Scientist: The target is the FAD assembly factor SdhE from Stenotrophomonas: MEEDVLVKKLRWRCRRGMRELDQLFGRYLDREWPTAPTEEREVFLFLLDCEDDKLWRWFMGYEQCPHVHAVPLLNKIGALPA

The starting antibody Fv, with heavy (HC) and light (LC) chains each numbered sequentially, is: VH: QVQLVQSGAEVKKPGASVKVSCKASGYSFVDNVFHWVRQAPGQGLEWIGKIYPLVLYIHFNQKFEDRATLTVDRSTSTVYMELSSLRSEDTAVYYCAKKDIAVLEYWGQGTTVTVSS VL: DIQMTQSPSSLSASVGDRVTITCRTSGNVNDRLAWYQQKPGKAPKLLIYNADFLQDAVPSRFSGSGSGTDYTLTISSLQPEDFATYYCQHYLKEPLTFGGGTKVEIK

Predicted starting complex, target first:
């Protein structure tokens, strides 16, 4: 799959309908995804499969993410400047 | 291209267990999740569950939670689905599948499991 | 769980016919809906994703439409290779569920 087609499909998956999540995932897709290592990309796709309610609580710090391998990326995304 | 090759057909008696393998080969997408789906003869498709090998996350359709087990061998790019306490209604073709970022596109050839006395 | 109801369960049609298959969902799936074609002894083949996006290498006579809880697969001019069973599937949330299938047979 060509990178342009891949990014378009990812853009669709990043649109959650919740503005805060759309912005968090959109920033990562724009700034970090192009140079992200394969394992980080895999974790990002896992996060995209998580429920919005869970993601929001994890990003806001209201709940600890139970997926240990996803925590570094979750923190990285949450720390990206607006 | 991503290819999924499954283990061969199985014939089992009621009460037994079956373990089906699915080996991925070719260029793998960044999306490294494996799904399992089954299809009883002449029937529709039923989602069993999924496994994310990297994060060690497994989620089952509630119907199968008590009887299904998913495991992975990352060194051989192989996932396994085991179904225990088999009944005749478990007779089906079992598929492994992977997403093309958005939706299931890559499917194994299927493994026929027959449960009969 | 989101239940998927396909109709009709089967139909007979001739080459060149326009075929319409419907999928109704028990809850809004927000266009997270796919259509698959399956021939006997083969794995399902993806045709349409996100309700109306045509998968690569799928002929343009296939199209998807609909939103919310009502979705449609259309084959504009049926070809001999299109005689198969068609399934809708949602992927909004888990469990993933499939429609019961629509068998398209030669008249």
């Amino acid at each position: 799959m060509e990178e342009d087609v891949l990014v378009k499909k990812l853009r669709w998956r990043c649109r959650r309908g919740m503005r805060e999540l759309d912005q968090l995932f959109g920033r990562y897709l724009d700034r970090e995804w192009p140079t992200a290592p394969t394992e980080e990309r895999e974790v990002f796709l896992f996060l995209l499969d998580c429920e919005d309610d869970k993601l929001w609580r994890w990003f806001m710090g209201y709940e600890q993410c139970p997926h240990v391998h996803a925590v570094p990326l979750l923190n990285k995304i949450g720390a990206l400047p607006a | 291209q991503v290819q999924l090759v499954q283990s061969g057909a199985e014939v089992k008696k009621p009460g037994a267990s079956v373990k089906v393998s699915c080996k991925a080969s070719g260029y793998s997408f960044v999306d490294n999740v494996f799904h399992w789906v089954r299809q009883a003869p002449g029937q529709g498709l039923e989602w069993i569950g999924k496994i994310y090998p990297l994060v060690l996350y497994i989620h089952f359709n509630q119907k199968f939670e008590d009887r299904a087990t998913l495991t992975v061998d990352r060194s051989t790019s192989t996932v396994y689905m085991e179904l225990s306490s088999l009944r005749s209604e478990d007779t089906a073709v079992y598929y492994c599948a992977k997403k093309d970022i958005a939706v299931l596109e890559y499917w194994g050839q299927g493994t026929t499991v027959t449960v009969s006395s | 769980d989101i239940q998927m109801t396909q109709s009709p369960s089967s139909l007979s049609a001739s080459v060149g016919d326009r075929v319409t298959i419907t999928c109704r969902t028990s809850g809004n799936v927000n266009d997270r809906l796919a259509w698959y074609q399956q021939k006997p002894g083969k794995a399902p083949k993806l045709l349409i994703y996100n309700a109306d996006f045509l998968q690569d290498a799928v002929p343009s006579r296939f199209s998807g439409s609909g939103s919310g809880t009502d979705y449609t697969l259309t084959i504009s001019s049926l070809q001999p290779e299109d005689f198969a069973t068609y399934y809708c599937q949602h992927y909004l949330k888990e469990p993933l569920t499939f429609g019961g299938g629509t068998k398209v047979e030669i008249k």

Colleague: All the structures and effects here are computed predictions, untested by experiment.

Scientist: Do HC Ile101 to Arg and LC Arg32 to Lys bring about stronger predicted binding than the starting sequence has?

Colleague: No, predicted binding weakens greatly. HC Ile101 lies against target Met1, Leu6, Lys9 and Leu10, while LC Arg32 touches target Trp12 and hydrogen-bonds to the Arg15 backbone. The variant cannot be placed reliably, but arginine probably suits that greasy, positively charged patch around target Lys9 poorly.

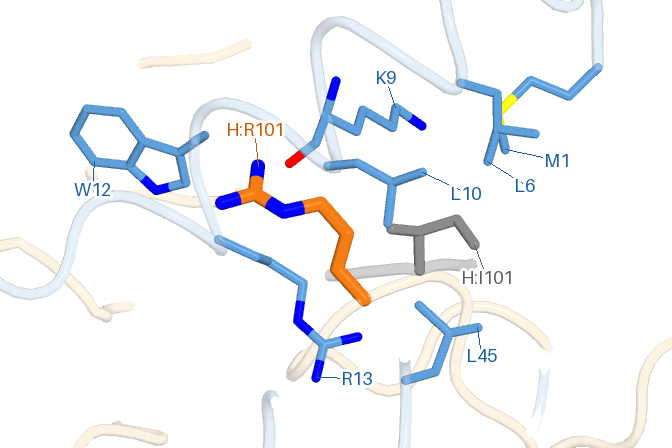
HC Ile101 to Arg is overlaid on the parent pose near target Leu6, Lys9 and Leu10, with the old side chain gray, the new orange and target residues blue. The close-ups each come from a single predicted structure, whose polar contacts are dashed; some don't hold up in repeat predictions, and the text doesn't count them.

Scientist: Might HC Asn32 to Ser, Leu54 to Lys and Ile101 to Arg be expected to give poorer binding?

Colleague: Yes, much poorer binding is expected, again without a dependable pose. In the parent sequence, HC Asn32 grazes target Glu42, and HC Leu54 rests on target Glu39 and Glu42. The recurring arginine is the likeliest cause, though it is not isolated.

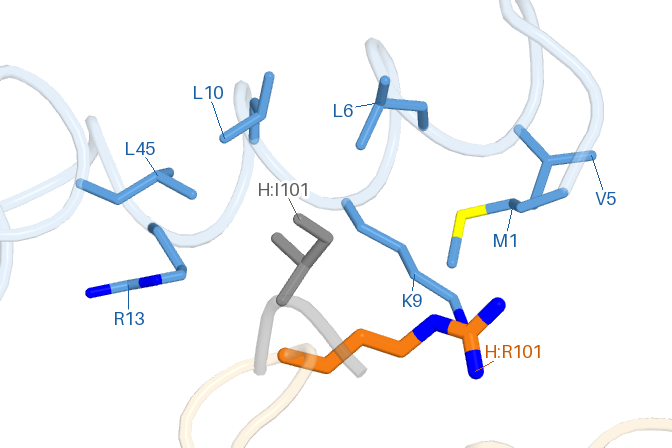
HC Ile101 to Arg is overlaid on the parent pose beside target Leu6, Lys9 and Arg13.

Scientist: Does the variant with HC Tyr52 to Thr and Tyr57 to Phe lose predicted affinity?

Colleague: Yes, much predicted affinity is lost, and its placement is uncertain. Both tyrosines contact target Phe46, and HC Tyr52 also hydrogen-bonds to target Asp49. Threonine may be too short for either job.

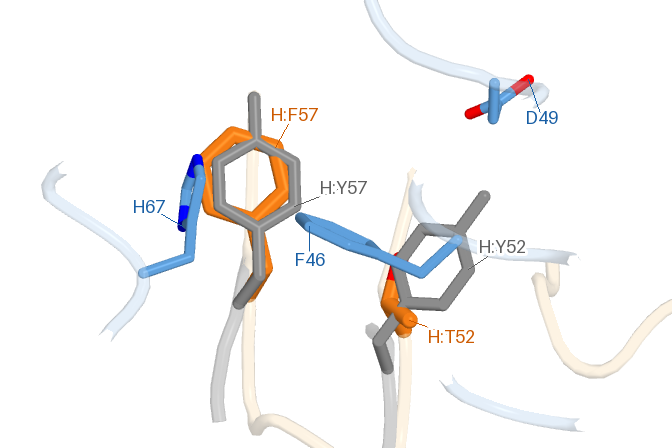
HC Tyr52 to Thr and Tyr57 to Phe appear with target Phe46, Asp49 and His67.

Scientist: Tighter or looser modelled binding after HC Asp31 to Trp, Tyr52 to Phe and Asp100 to Ile?

Colleague: Far looser, by prediction, with no trustworthy pose. The new side chains cannot supply the aspartates' salt bridges to target Arg13 and Lys9, or the hydrogen bond to target Asp49.

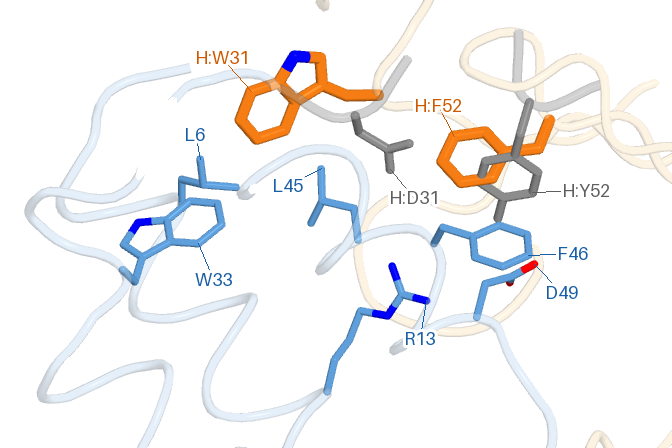
HC Asp31 to Trp and Tyr52 to Phe appear with target Arg13, Leu45 and Asp49.

Scientist: Assume HC Val30 to Ala and Asn32 to Asp are introduced. Is binding predicted to drop?

Colleague: Yes, it's predicted to drop, so the start remains the parent sequence. The valine touches target Trp33, Arg41 and Leu45, whereas alanine only brushes Leu45. The new aspartate presses against target Glu42, where like charges may repel.

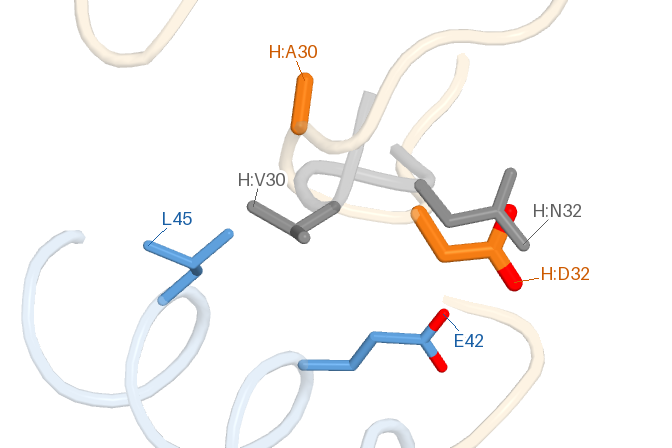
HC Val30 to Ala and Asn32 to Asp appear near target Glu42 and Leu45, with the parent overlaid on the new pose.

Scientist: Does HC Ala102 to Leu bring about stronger predicted binding?

Colleague: Yes, stronger binding is predicted, and this becomes the parent sequence. Alanine in this CDR-H3 position scarcely reaches target Arg13. Leucine nestles against target Lys9, Trp12 and Arg13, probably burying the ring and the nonpolar stems of the charged side chains.

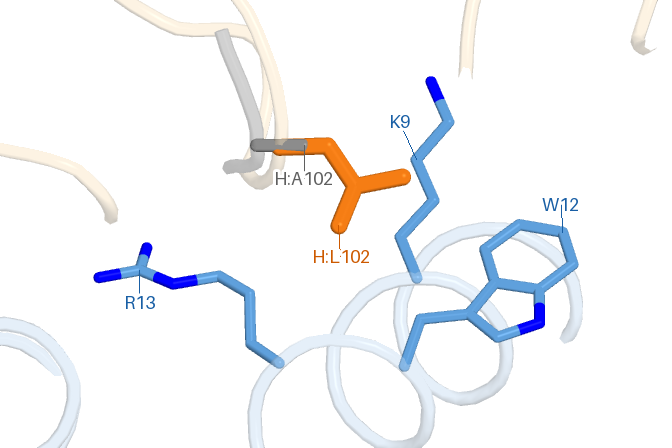
HC Ala102 to Leu appears with target Lys9, Trp12 and Arg13.

Scientist: Might HC Asp31 to Asn, Asn32 to Asp and Leu102 to Asn be expected to give poorer binding?

Colleague: Yes, poorer binding is expected. Polar HC Asn102 only skims the residues leucine covers, plausibly undoing that gain. The salt bridge to target Arg13 also goes and the binder shifts, so the blame may be shared.

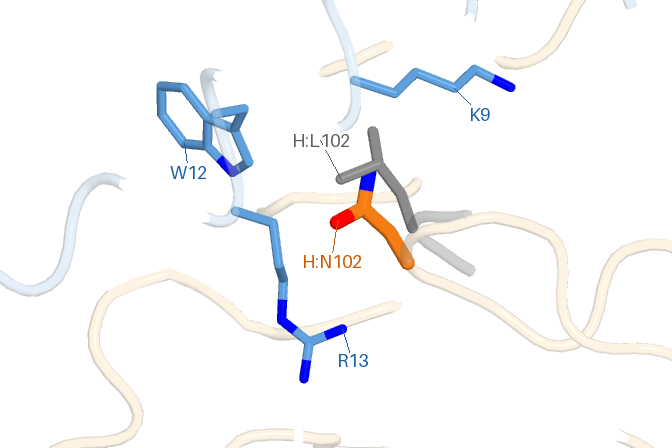
HC Leu102 to Asn appears with target Lys9, Trp12 and Arg13.

Scientist: Does the variant with HC Phe29 to Lys and Asp31 to Ile lose predicted affinity?

Colleague: No, predicted affinity is roughly preserved, and the parent sequence stays. HC position 29 hardly meets the target either way. Isoleucine gives up the salt bridge to target Arg13, suggesting that bridge is dispensable.

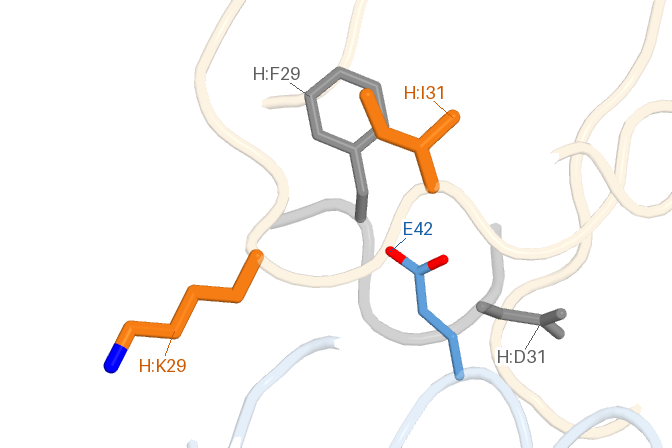
HC Phe29 to Lys and Asp31 to Ile appear near target Glu42, with the parent overlaid on the new pose.

Scientist: Tighter or looser modelled binding after HC Phe29 to Asp, HC Tyr52 to Asp and LC Asn50 to Gly?

Colleague: Looser, as modelled. HC Asp52 loses the hydrogen bond to target Asp49 and most contact with target Phe46. The other edited positions make only glancing contact before and after, so I suspect the missing tyrosine.

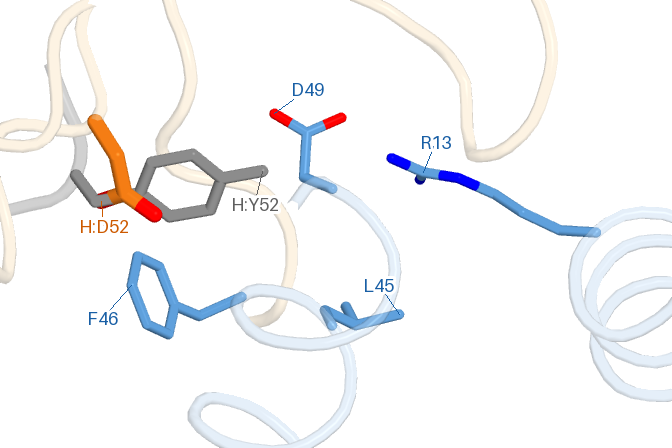
HC Tyr52 to Asp appears with target Phe46 and Asp49.

Scientist: Assume HC Phe29 to Ser and Ile101 to Val are introduced. Is binding predicted to drop?

Colleague: No, it's predicted to stay about level, and neither edit is kept. Serine remains peripheral. Valine lets go of target Met1 and Leu45 but holds Leu6, Lys9, Leu10 and the backbone hydrogen bond with Arg13, which seems sufficient.

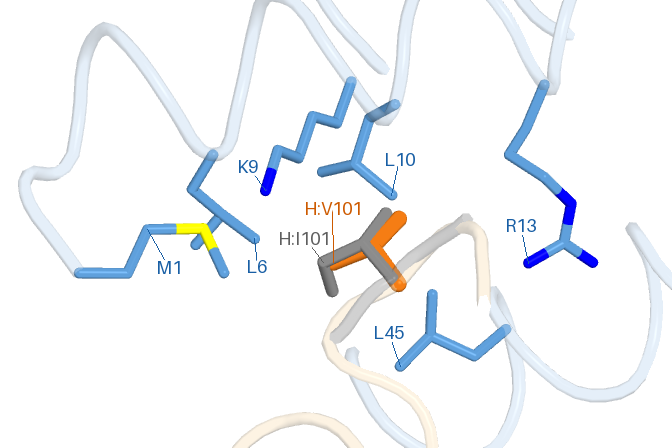
HC Ile101 to Val appears with target Met1, Leu6, Lys9 and Leu10.

Scientist: Do HC Val30 to Ser, HC Ile101 to Ser and LC Asn50 to Tyr bring about stronger predicted binding?

Colleague: No, predicted binding weakens sharply, and no reliable pose emerges. Small polar serines replace nonpolar side chains that both touch target Leu45, probably sacrificing packing. The effect of tyrosine near target Trp12 cannot be separated out.

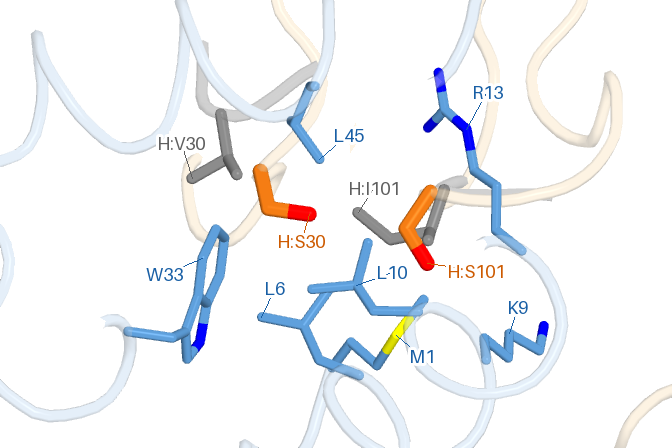
HC Val30 to Ser and Ile101 to Ser appear with target Leu6, Leu10, Trp33 and Leu45.

Scientist: Might HC Phe29 to Gly, Asp31 to Val and Tyr52 to His be expected to give poorer binding?

Colleague: No; predicted binding is similar, and the parent sequence stands. Histidine keeps the contact with target Phe46 and the hydrogen bond to Asp49, so a polar ring appears adequate. Valine touches target Leu45 without bridging to Arg13.

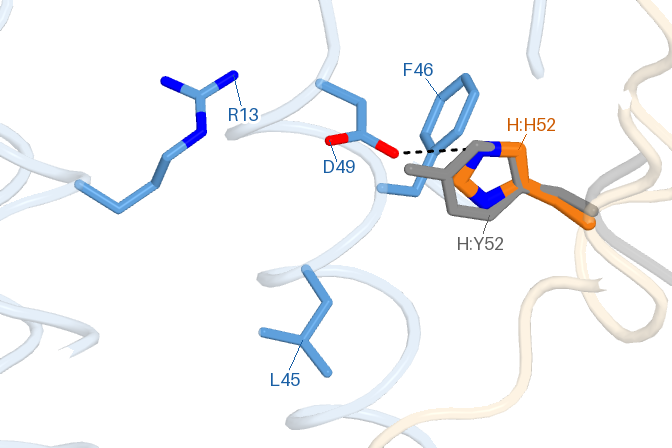
HC Tyr52 to His appears with target Phe46 and Asp49.

Scientist: Does the variant with HC Asp31 to Leu, Tyr52 to Pro and Tyr57 to Asp lose predicted affinity?

Colleague: Yes, the predicted loss is large. Leucine meets target Glu42 and Leu45, and the new aspartate keeps its neighbours and hydrogen-bonds to target His67. Proline, however, nearly leaves target Phe46 and drops the bond to Asp49. Removing both aromatic rings may outweigh the new contacts.

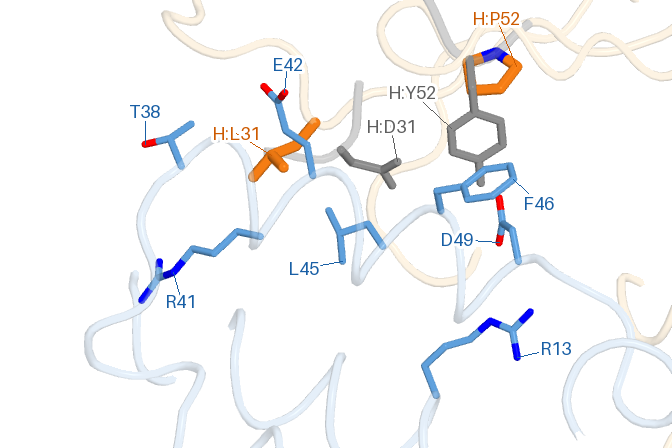
HC Asp31 to Leu and Tyr52 to Pro appear with target Glu42, Leu45, Phe46 and Asp49.

Scientist: Tighter or looser modelled binding after HC Asp31 to Val and Val33 to Ser?

Colleague: Tighter, by prediction, and both edits join the parent sequence. HC Val31 leans on target Glu42 instead of bridging to Arg13, and HC Glu105 gains a salt bridge to target Lys9. HC position 33 has no lasting contact either way, so contacts don't explain its part in this step.

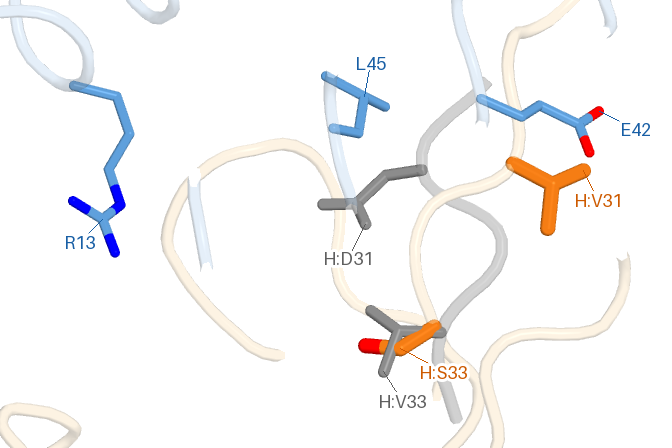
HC Asp31 to Val and Val33 to Ser appear with target Arg13, Glu42 and Leu45.

Scientist: Assume HC Tyr52 to Ile, Val55 to Ile and Asp100 to Asn are introduced. Is binding predicted to drop?

Colleague: Yes, it's predicted to drop steeply. Both isoleucines touch target Phe46, but the tyrosine's hydrogen bond to target Asp49 and the aspartate's salt bridge to target Lys9 vanish. Contacts gained elsewhere apparently cannot compensate.

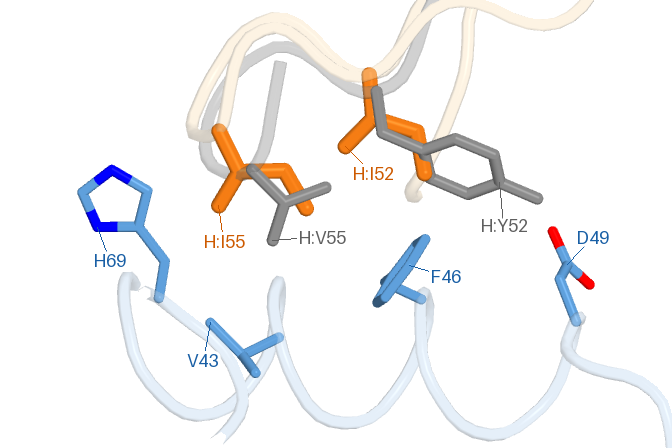
HC Tyr52 to Ile and Val55 to Ile appear with target Phe46, Asp49 and His69.

Scientist: Does HC Val30 to Ala alone bring about stronger predicted binding?

Colleague: No, predicted binding weakens. Valine here contacts target Arg41, Glu42 and Leu45, while alanine just grazes Glu42, and salt bridges to target Glu39 and Lys9 disappear elsewhere. Alanine seems too small to support this arrangement.

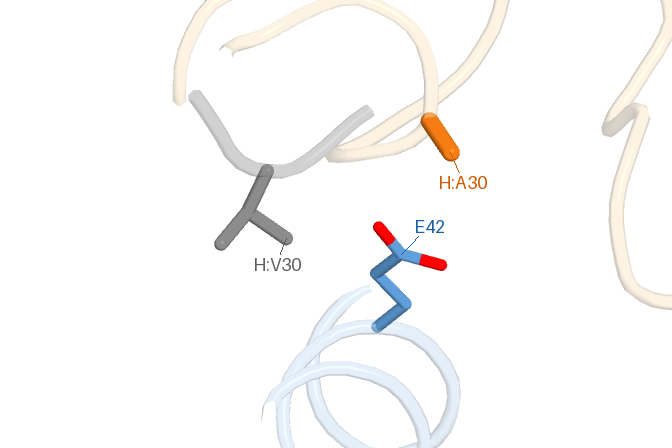
HC Val30 to Ala appears near target Glu42, with the parent overlaid on the new pose.

Scientist: Might HC Val30 to Ile, Val31 to Leu and Val55 to Tyr be expected to give poorer binding?

Colleague: No; better binding is predicted, and the edits are kept. The new tyrosine adds target His67 to its contacts with Phe46 and His69, leucine stays on target Glu42, and isoleucine makes no persistent contact. The binder shifts: HC Ser33 and Lys50 engage target Asp49, while HC Tyr52 gives up its hydrogen bond there. No single edit can take credit for this step.

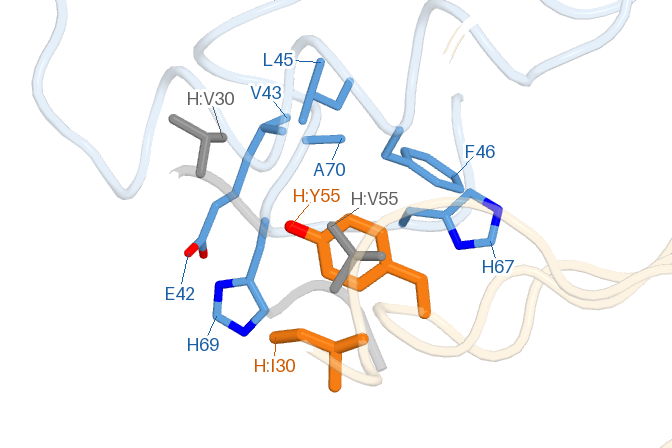
HC Val55 to Tyr and Val30 to Ile appear with target Glu42, Phe46, His67 and His69.

Scientist: Which design comes out best overall?

Colleague: That one, predicted to bind far better than the start. It carries HC Val30 to Ile, Asp31 to Leu, Val33 to Ser, Val55 to Tyr and Ala102 to Leu: VH: QVQLVQSGAEVKKPGASVKVSCKASGYSFILNSFHWVRQAPGQGLEWIGKIYPLYLYIHFNQKFEDRATLTVDRSTSTVYMELSSLRSEDTAVYYCAKKDILVLEYWGQGTTVTVSS VL: DIQMTQSPSSLSASVGDRVTITCRTSGNVNDRLAWYQQKPGKAPKLLIYNADFLQDAVPSRFSGSGSGTDYTLTISSLQPEDFATYYCQHYLKEPLTFGGGTKVEIK

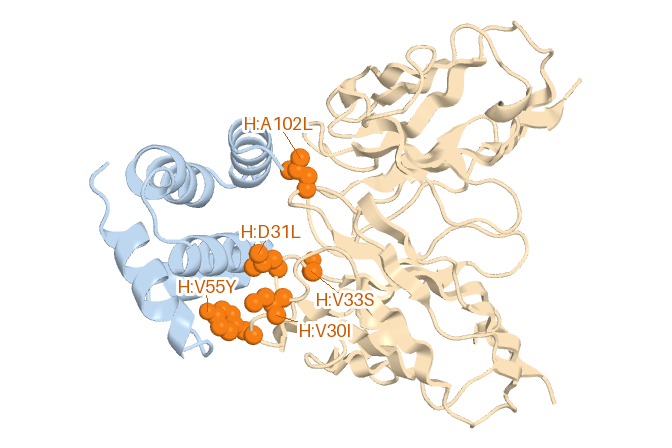
The final complex shows the target in pale blue and the binder in pale orange, with side chains that differ from the start as orange spheres.

Scientist: What does this target want from a binder?

Colleague: The predictions favor nonpolar side chains against target Leu6, Lys9, Leu10, Trp12 and Arg13: Ile or Val at HC 101, and Leu at HC 102, the only gain traced to a single edit. HC Asp100 and Glu105 pair with target Lys9, while LC Tyr49, Asn50 and Phe53 cover target Trp12.

Around target Phe46, His67 and His69, they favor aromatic rings at HC 52, 55 and 57, with a hydrogen-bonding ring, Tyr or His, at 52. Target Asp49 takes polar and positive partners in HC Ser33, Lys50 and Lys99. HC 29 is tolerant, HC 31 accepts aliphatic residues, and HC 30 appears to suit Val or Ile.

They disfavor Ala at HC 30. Judging only from combined edits, they also disfavor Arg or Ser at HC 101, Asn at HC 102, Asp at HC 32, and removing the charge at HC 100 or the polar ring at HC 52.